Scientist: The target is a STAS domain-containing protein from unclassified Acidobacteriota: MKVKTRDSGHIRILDLQGKLVLGEPVAALEETVKRLIADGHTRLIVNLKDVDYVDSAGIGELVATKKRALEKKGDVKLLMPSQTVYKVLSMLSLHLVYEIFQDEAKAVRAFPA

The starting minibinder is: SGETIQEKVARIVRENGFSEEEVRQILAGLKDFMELLQRKPSAEEVEAILQAKSEETLLFLAKGLLHYYRAMERDRKLAQ

Modelled complex:
């Protein structure tokens, strides 16, 4: 899985590509998130547009991502999950943990001033 | 009278071969997850939401929460 970052003002967008599963994919997300938070970027959007599968470790890492950002007074929003990924998110009630957007600009604007 | 979600998850994961240490770690993760859920619904609503899930779904969640706990525990150890 590839993780790329983009800037939108004080917001950092993580573009994930591939499968968010146990092993190197989850490690890549963890490393990227921890680096961004250490650099002072605590308002994150995880772009799921190109994620085609998530396992239980991937879910656990998403929960850790949310927790890490909240502990630093930030937050995490999700962007453009596929139908397959959204079914997993909703099955686990993660649609109650995260705000989930289909539009990047709306996700950016949803962070408080 | 009934089984709490903590007791239910513990029973399910024990039945699926998790060690007692792993059970404790999963339950610690579950506590954090329930707190994250409470940001929108009440604590009573969170209990009901989780109780309504199938055992297969709760097992999937438990495996994710074990990963979550271990990830956060690594963070805490590095901060020492």
């Amino acid at each position: 899985m590839k993780v790329k970052t983009r800037d939108s003002g004080h917001i950092r967008i993580l573009d994930l590509q591939g499968k968010l599963v146990l092993g190197e994919p989850v490690a890549a997300l963890e490393e990227t998130v921890k680096r961004l938070i250490a650099d002072g970027h605590t308002r994150l959007i995880v772009n799921l547009k190109d994620v085609d599968y998530v396992d239980s470790a991937g879910i656990g890492e998403l929960v850790a991502t949310k927790k890490r950002a909240l502990e630093k007074k930030g937050d995490v929003k999700l962007l453009m999950p596929s139908q397959t990924v959204y079914k997993v998110l909703s099955m686990l009630s993660l649609h109650l943990v995260y705000e989930i957007f289909q539009d990047e600009a709306k996700a950016v604007r949803a962070f408080p001033a | 009278s009934g089984e709490t979600i903590q007791e239910k998850v513990a029973r399910i994961v024990r039945e699926n071969g998790f060690s007692e240490e792993e059970v404790r770690q999963i339950l610690a993760g579950l506590k954090d997850f329930m707190e994250l859920l409470q940001r929108k619904p009440s604590a009573e609503e969170v209990e009901a939401i989780l109780q309504a899930k199938s055992e297969e779904t709760l097992l999937f969640l438990a495996k994710g929460l074990l990963h979550y706990y271990r990830a956060m525990e690594r963070d805490r150890k590095l901060a020492q």

All structures and changes in binding here are computed, not measured.

Does T57Q in the binder improve complementarity with the target?

Colleague: No, predicted binding is unchanged. In helix 4, T57 rests against target M91. Glutamine only grazes M91 and L92, and binder L61 loses its contact with target L92. The starting design remains the baseline.

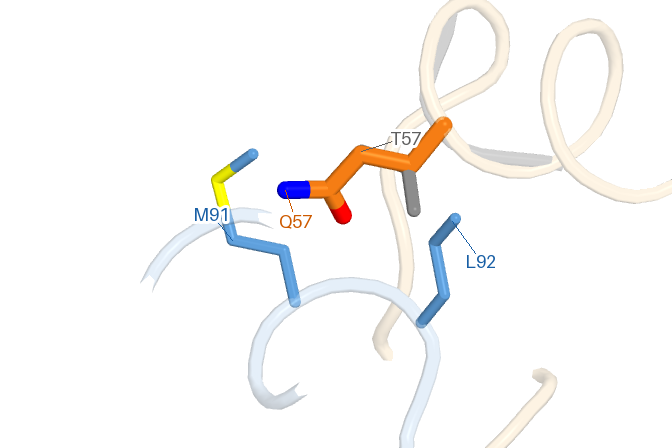
T57Q beside target M91 and L92, with the old side chain gray, the new one orange and target residues blue. The close-ups each come from a single predicted structure, whose polar contacts are dashed; only those that persist from model to model count as bonds in the text.

Scientist: In which direction does F60A/G64A/A71S push binding?

Colleague: Nowhere; the prediction stays put. Along helix 4, alanine gives up F60's packing against target D55, S56, I59, V88 and L92, while its backbone hydrogen-bonds to S56. Binder A64 meets target S56 and I59, and binder S71 hydrogen-bonds to target E61 and R68. Gains and losses may cancel.

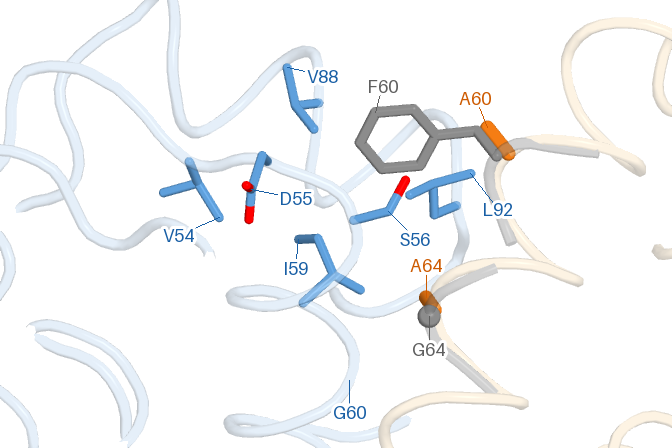
F60A and G64A near target S56, I59, V88 and L92.

Scientist: Does the F60K/A71F/R74L variant show enhanced affinity over the baseline?

Colleague: No, predicted affinity is comparable. Lysine loses F60's packing, and leucine removes R74's salt bridge to target E30. The larger binder F71 reaches target V26, G60 and E61, which may compensate.

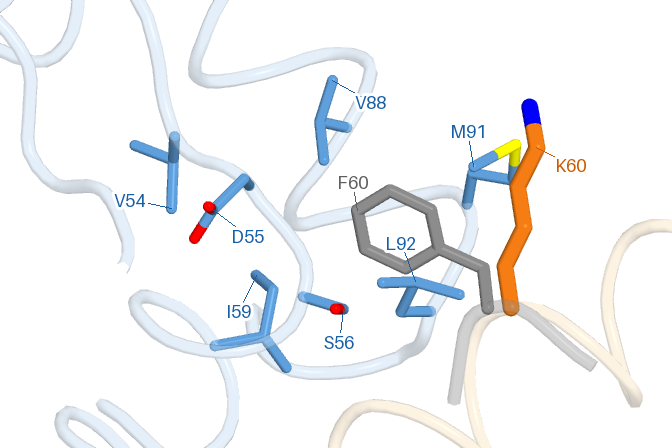
F60K near target I59, V88, M91 and L92.

Scientist: Does E55D/A62G/G64A improve the fit at the interface?

Colleague: No, modelled binding is unchanged. Binder positions 55 and 62 make no lasting target contact before or after, while the new methyl at 64 meets target S56 and I59. Aspartate and glycine generally suit helices less well than the residues they replace, a possible cost to helix 4.

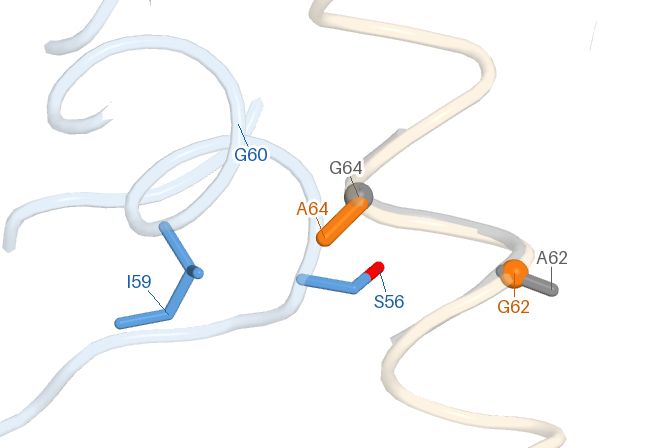
G64A and A62G with target S56, I59 and G60.

Scientist: Which way does T57D/F60Y/L61K move binding?

Colleague: Neither way, as predicted binding holds steady. Binder D57 and K61 keep the contacts with target M91 and L92, respectively. Binder Y60 hydrogen-bonds to the backbone of target V54 and S56 and touches M91, but leaves I59, V88 and L92. Trading nonpolar packing for polar bonds apparently brings no net benefit in this combination.

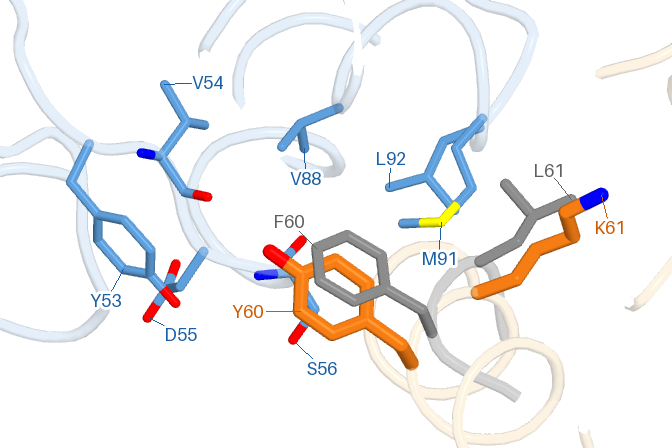
F60Y and L61K near target V54, S56, M91 and L92.

Scientist: Is affinity enhanced in the K40E/K53R/R74A variant?

Colleague: No, it is expected to be comparable. In a binder loop, arginine keeps K53's hydrogen bond to the backbone of target M91 but loses L92 and S93. K40E ends a faint contact with target L96, and R74A removes the salt bridge to target E30, which again looks dispensable.

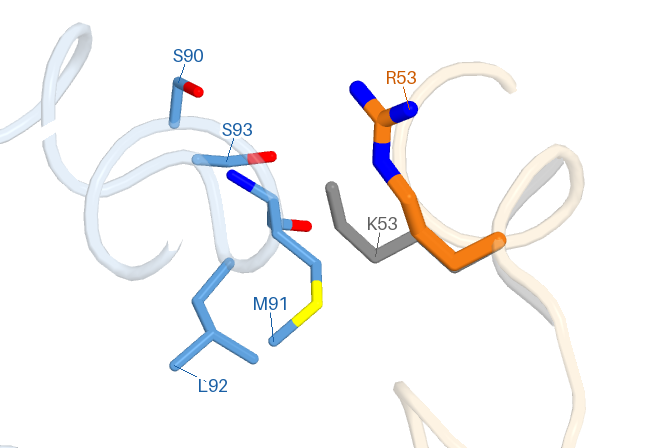
K53R beside target M91, L92 and S93.

Scientist: Does Y68S/A71D/M72H improve complementarity?

Colleague: No, predicted binding is far worse. In helix 4, binder Y68 lies across target G60, V63, A64 and K67, whereas serine reaches only G60 and V63. Binder D71 forms salt bridges with target K34 and R68, but sits near the like charges of E30 and E61. Binder H72 hydrogen-bonds to target E71 while losing methionine's contacts with target A64 and R68. Lost packing and repulsion are plausible causes, though no single substitution can be blamed.

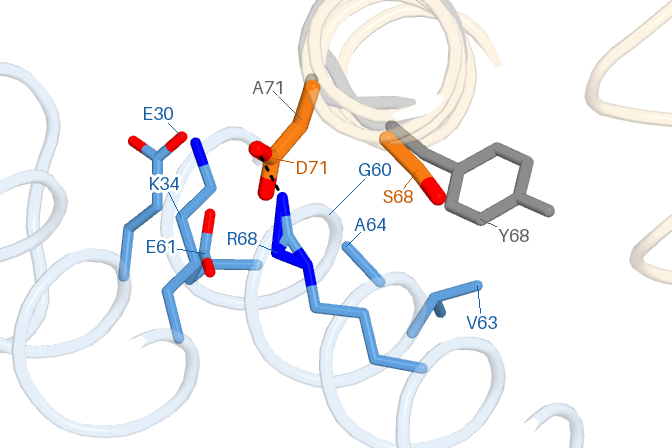
Y68S and A71D near target E30, K34, E61, V63 and R68.

Scientist: In which direction does L36F push binding?

Colleague: It stays put in the prediction. In helix 2, L36 touches target V97, and phenylalanine extends to V63, K67 and L70 too. However, binder F33 loses target V63, so one ring may partly replace the other.

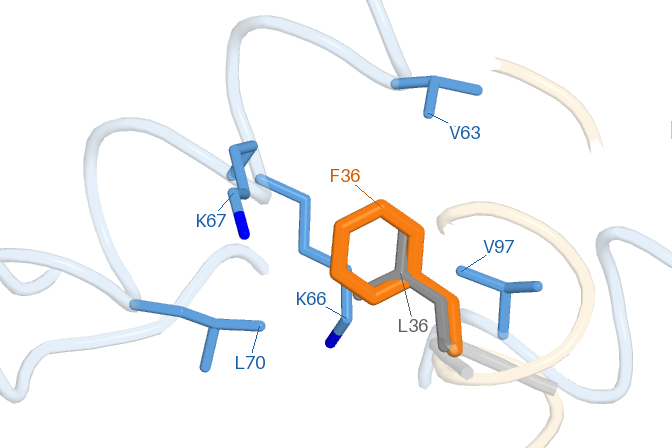
L36F among target V63, K67, L70 and V97.

Scientist: Does the G64H variant bind more tightly than the baseline?

Colleague: No, predicted affinity is diminished. Binder G64 only brushes target S56 and G60. Histidine presses against both and I59, while binder F33 loses target V63. The ring is probably too bulky or too polar for a spot where the helices pass so closely.

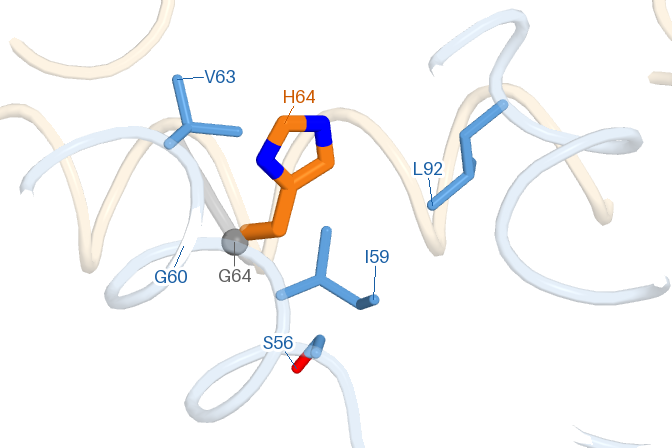
G64H near target S56, I59, G60 and V63.

Scientist: Does I49R make the interface more complementary?

Colleague: No, computed binding is unchanged. In helix 3, I49 skims target S93 and L96. Arginine leans more fully on L96, but finds no partner for its charge, which may explain the lack of gain.

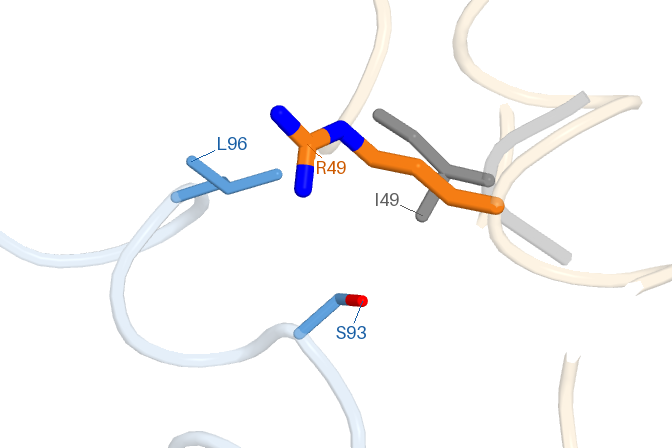
I49R beside target S93 and L96.

Scientist: Which way does G64A alone push binding?

Colleague: Upward, in the prediction, and this variant becomes the baseline. Alanine settles against target S56 and I59, where glycine made little contact. Its methyl probably fills a small gap and steadies helix 4. Binder F33 loses target V63 here too, so that loss alone is unlikely to explain the histidine result. In the earlier variants containing G64A, the accompanying substitutions apparently offset its benefit.

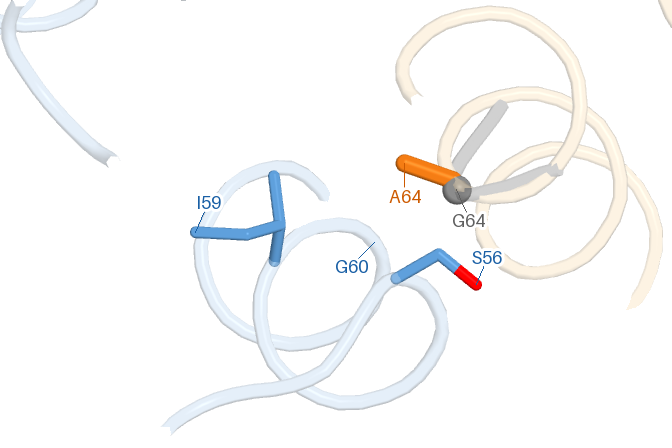
G64A beside target S56, I59 and G60.

Scientist: Does Y68D enhance affinity over this new baseline?

Colleague: No, modelled affinity is diminished. Aspartate still touches target G60, V63 and K67, and both it and binder D32 gain salt bridges to K67, but the contact with target A64 goes. Charge pairing seems a poor replacement for an aromatic ring on this largely nonpolar patch.

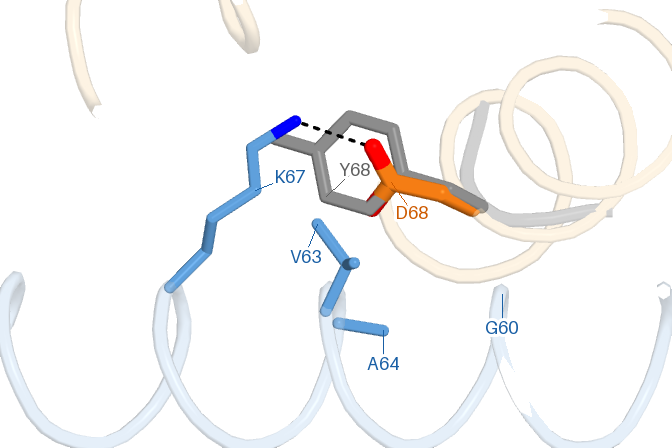
Y68D with target G60, V63, A64 and K67.

Scientist: Does Y68W improve the fit?

Colleague: No, predicted binding worsens. Tryptophan covers the same target residues as tyrosine, and binder F60 even gains target M91. The contacts don't explain the decline, though the larger ring may fit less comfortably.

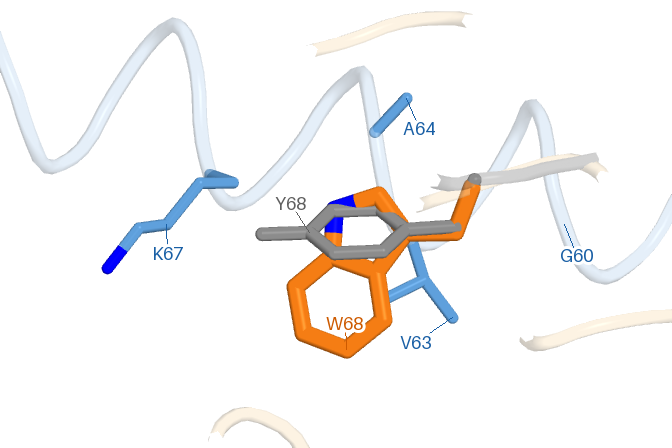
Y68W with target G60, V63, A64 and K67.

Scientist: In which direction does K8R/P41N/A52G push binding?

Colleague: Upward by a large predicted margin, making this variant the baseline. Binder positions 8, in helix 1, and 52, in helix 3, have no stable target contact before or after. In a loop, N41 just grazes target L96, where proline had no lasting contact. That hardly accounts for the gain. Replacing proline and introducing glycine might let the backbone settle differently, but no substitution can be credited individually.

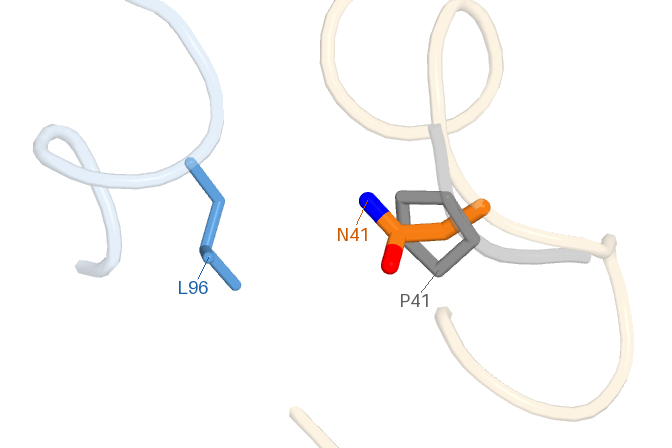
P41N near target L96.

Scientist: Does the K63R variant show enhanced affinity over that baseline?

Colleague: No, predicted affinity is comparable. Either side chain at this helix 4 position only skims target S56, and the positive charge is preserved.

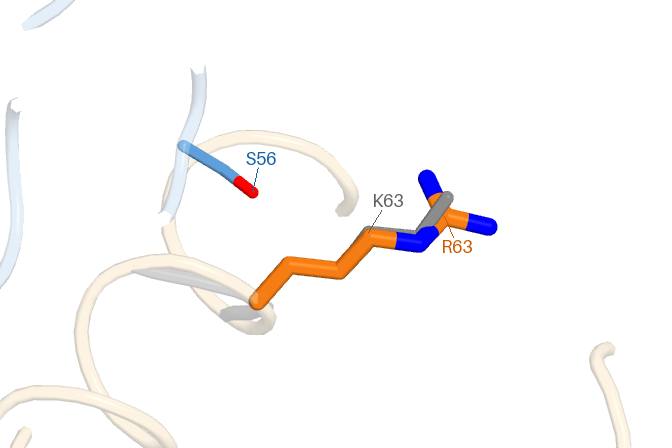
K63R near target S56.

Scientist: Does K53S/F60V/Y68F improve complementarity?

Colleague: No, computed binding is unchanged. Serine drops K53's contacts with target M91, L92 and S93, and valine retains only L92 from F60's patch. Binder F68 preserves tyrosine's contacts, suggesting the ring matters more than the hydroxyl. Binder F33 and I49 pick up target V63 and L96, respectively, perhaps offsetting the losses.

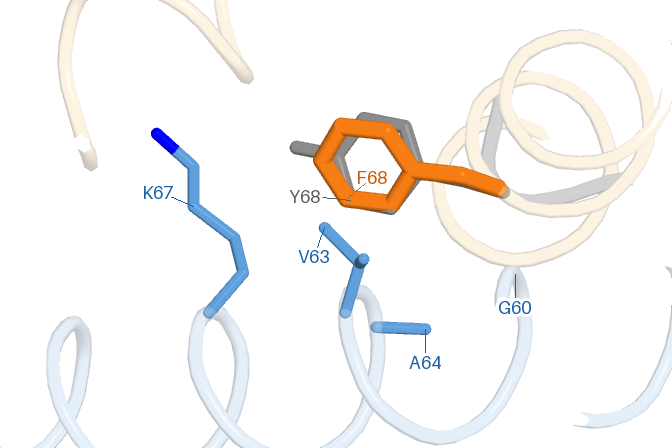
Y68F with target G60, V63, A64 and K67.

Scientist: Which way does Q25E move binding?

Colleague: Nowhere, according to the prediction. Neither glutamine nor glutamate at this helix 2 position makes sustained contact with the target.

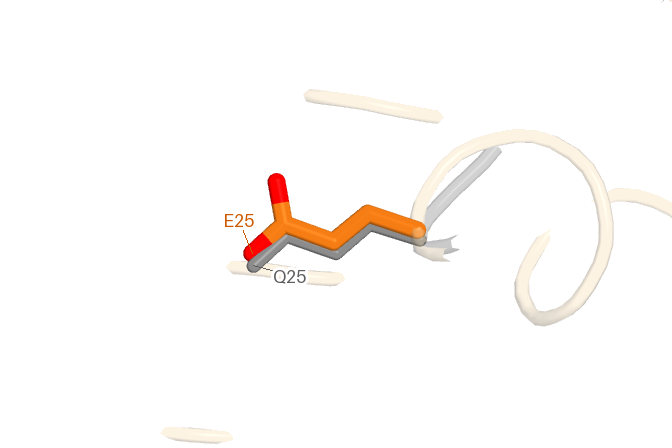
Q25E in the binder, with no target residue close enough to be drawn.

Scientist: Which design is best overall?

Colleague: The one carrying K8R/P41N/A52G/G64A, predicted to bind far better than the start, with a confidently modelled interface: SGETIQERVARIVRENGFSEEEVRQILAGLKDFMELLQRKNSAEEVEAILQGKSEETLLFLAKALLHYYRAMERDRKLAQ

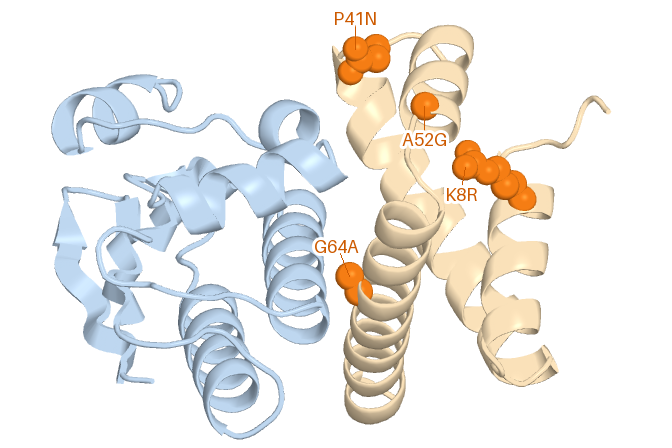
The final complex, with the target pale blue, the binder pale orange and side chains that differ from the start as orange spheres.

Scientist: What does this target want from a binder?

Colleague: The predictions favor helix 4 lying closely along the target surface from S56 to R68. At binder position 64 they prefer alanine, small and nonpolar, to glycine or histidine. At binder position 68 they favor tyrosine's ring across target G60, V63, A64 and K67, with phenylalanine tolerated in one combination. Nearby, binder H67 hydrogen-bonds to target E61, binder M72 adds packing, and binder D75 pairs with target K34 and R68. Nonpolar F33, L36 and L37 on binder helix 2 cover target L94, L96 and V97, although most of these supporting residues are not tested individually.

Binder positions 53, 57, 60 and 74 also touch the target but appear more forgiving. The predictions strongly favor K8R/P41N/A52G as a set, despite its scant direct contact. They argue against histidine at binder position 64, aspartate or tryptophan at 68, and the Y68S/A71D/M72H combination. At the center of this interface, they favor a close nonpolar fit over added bulk or extra salt bridges.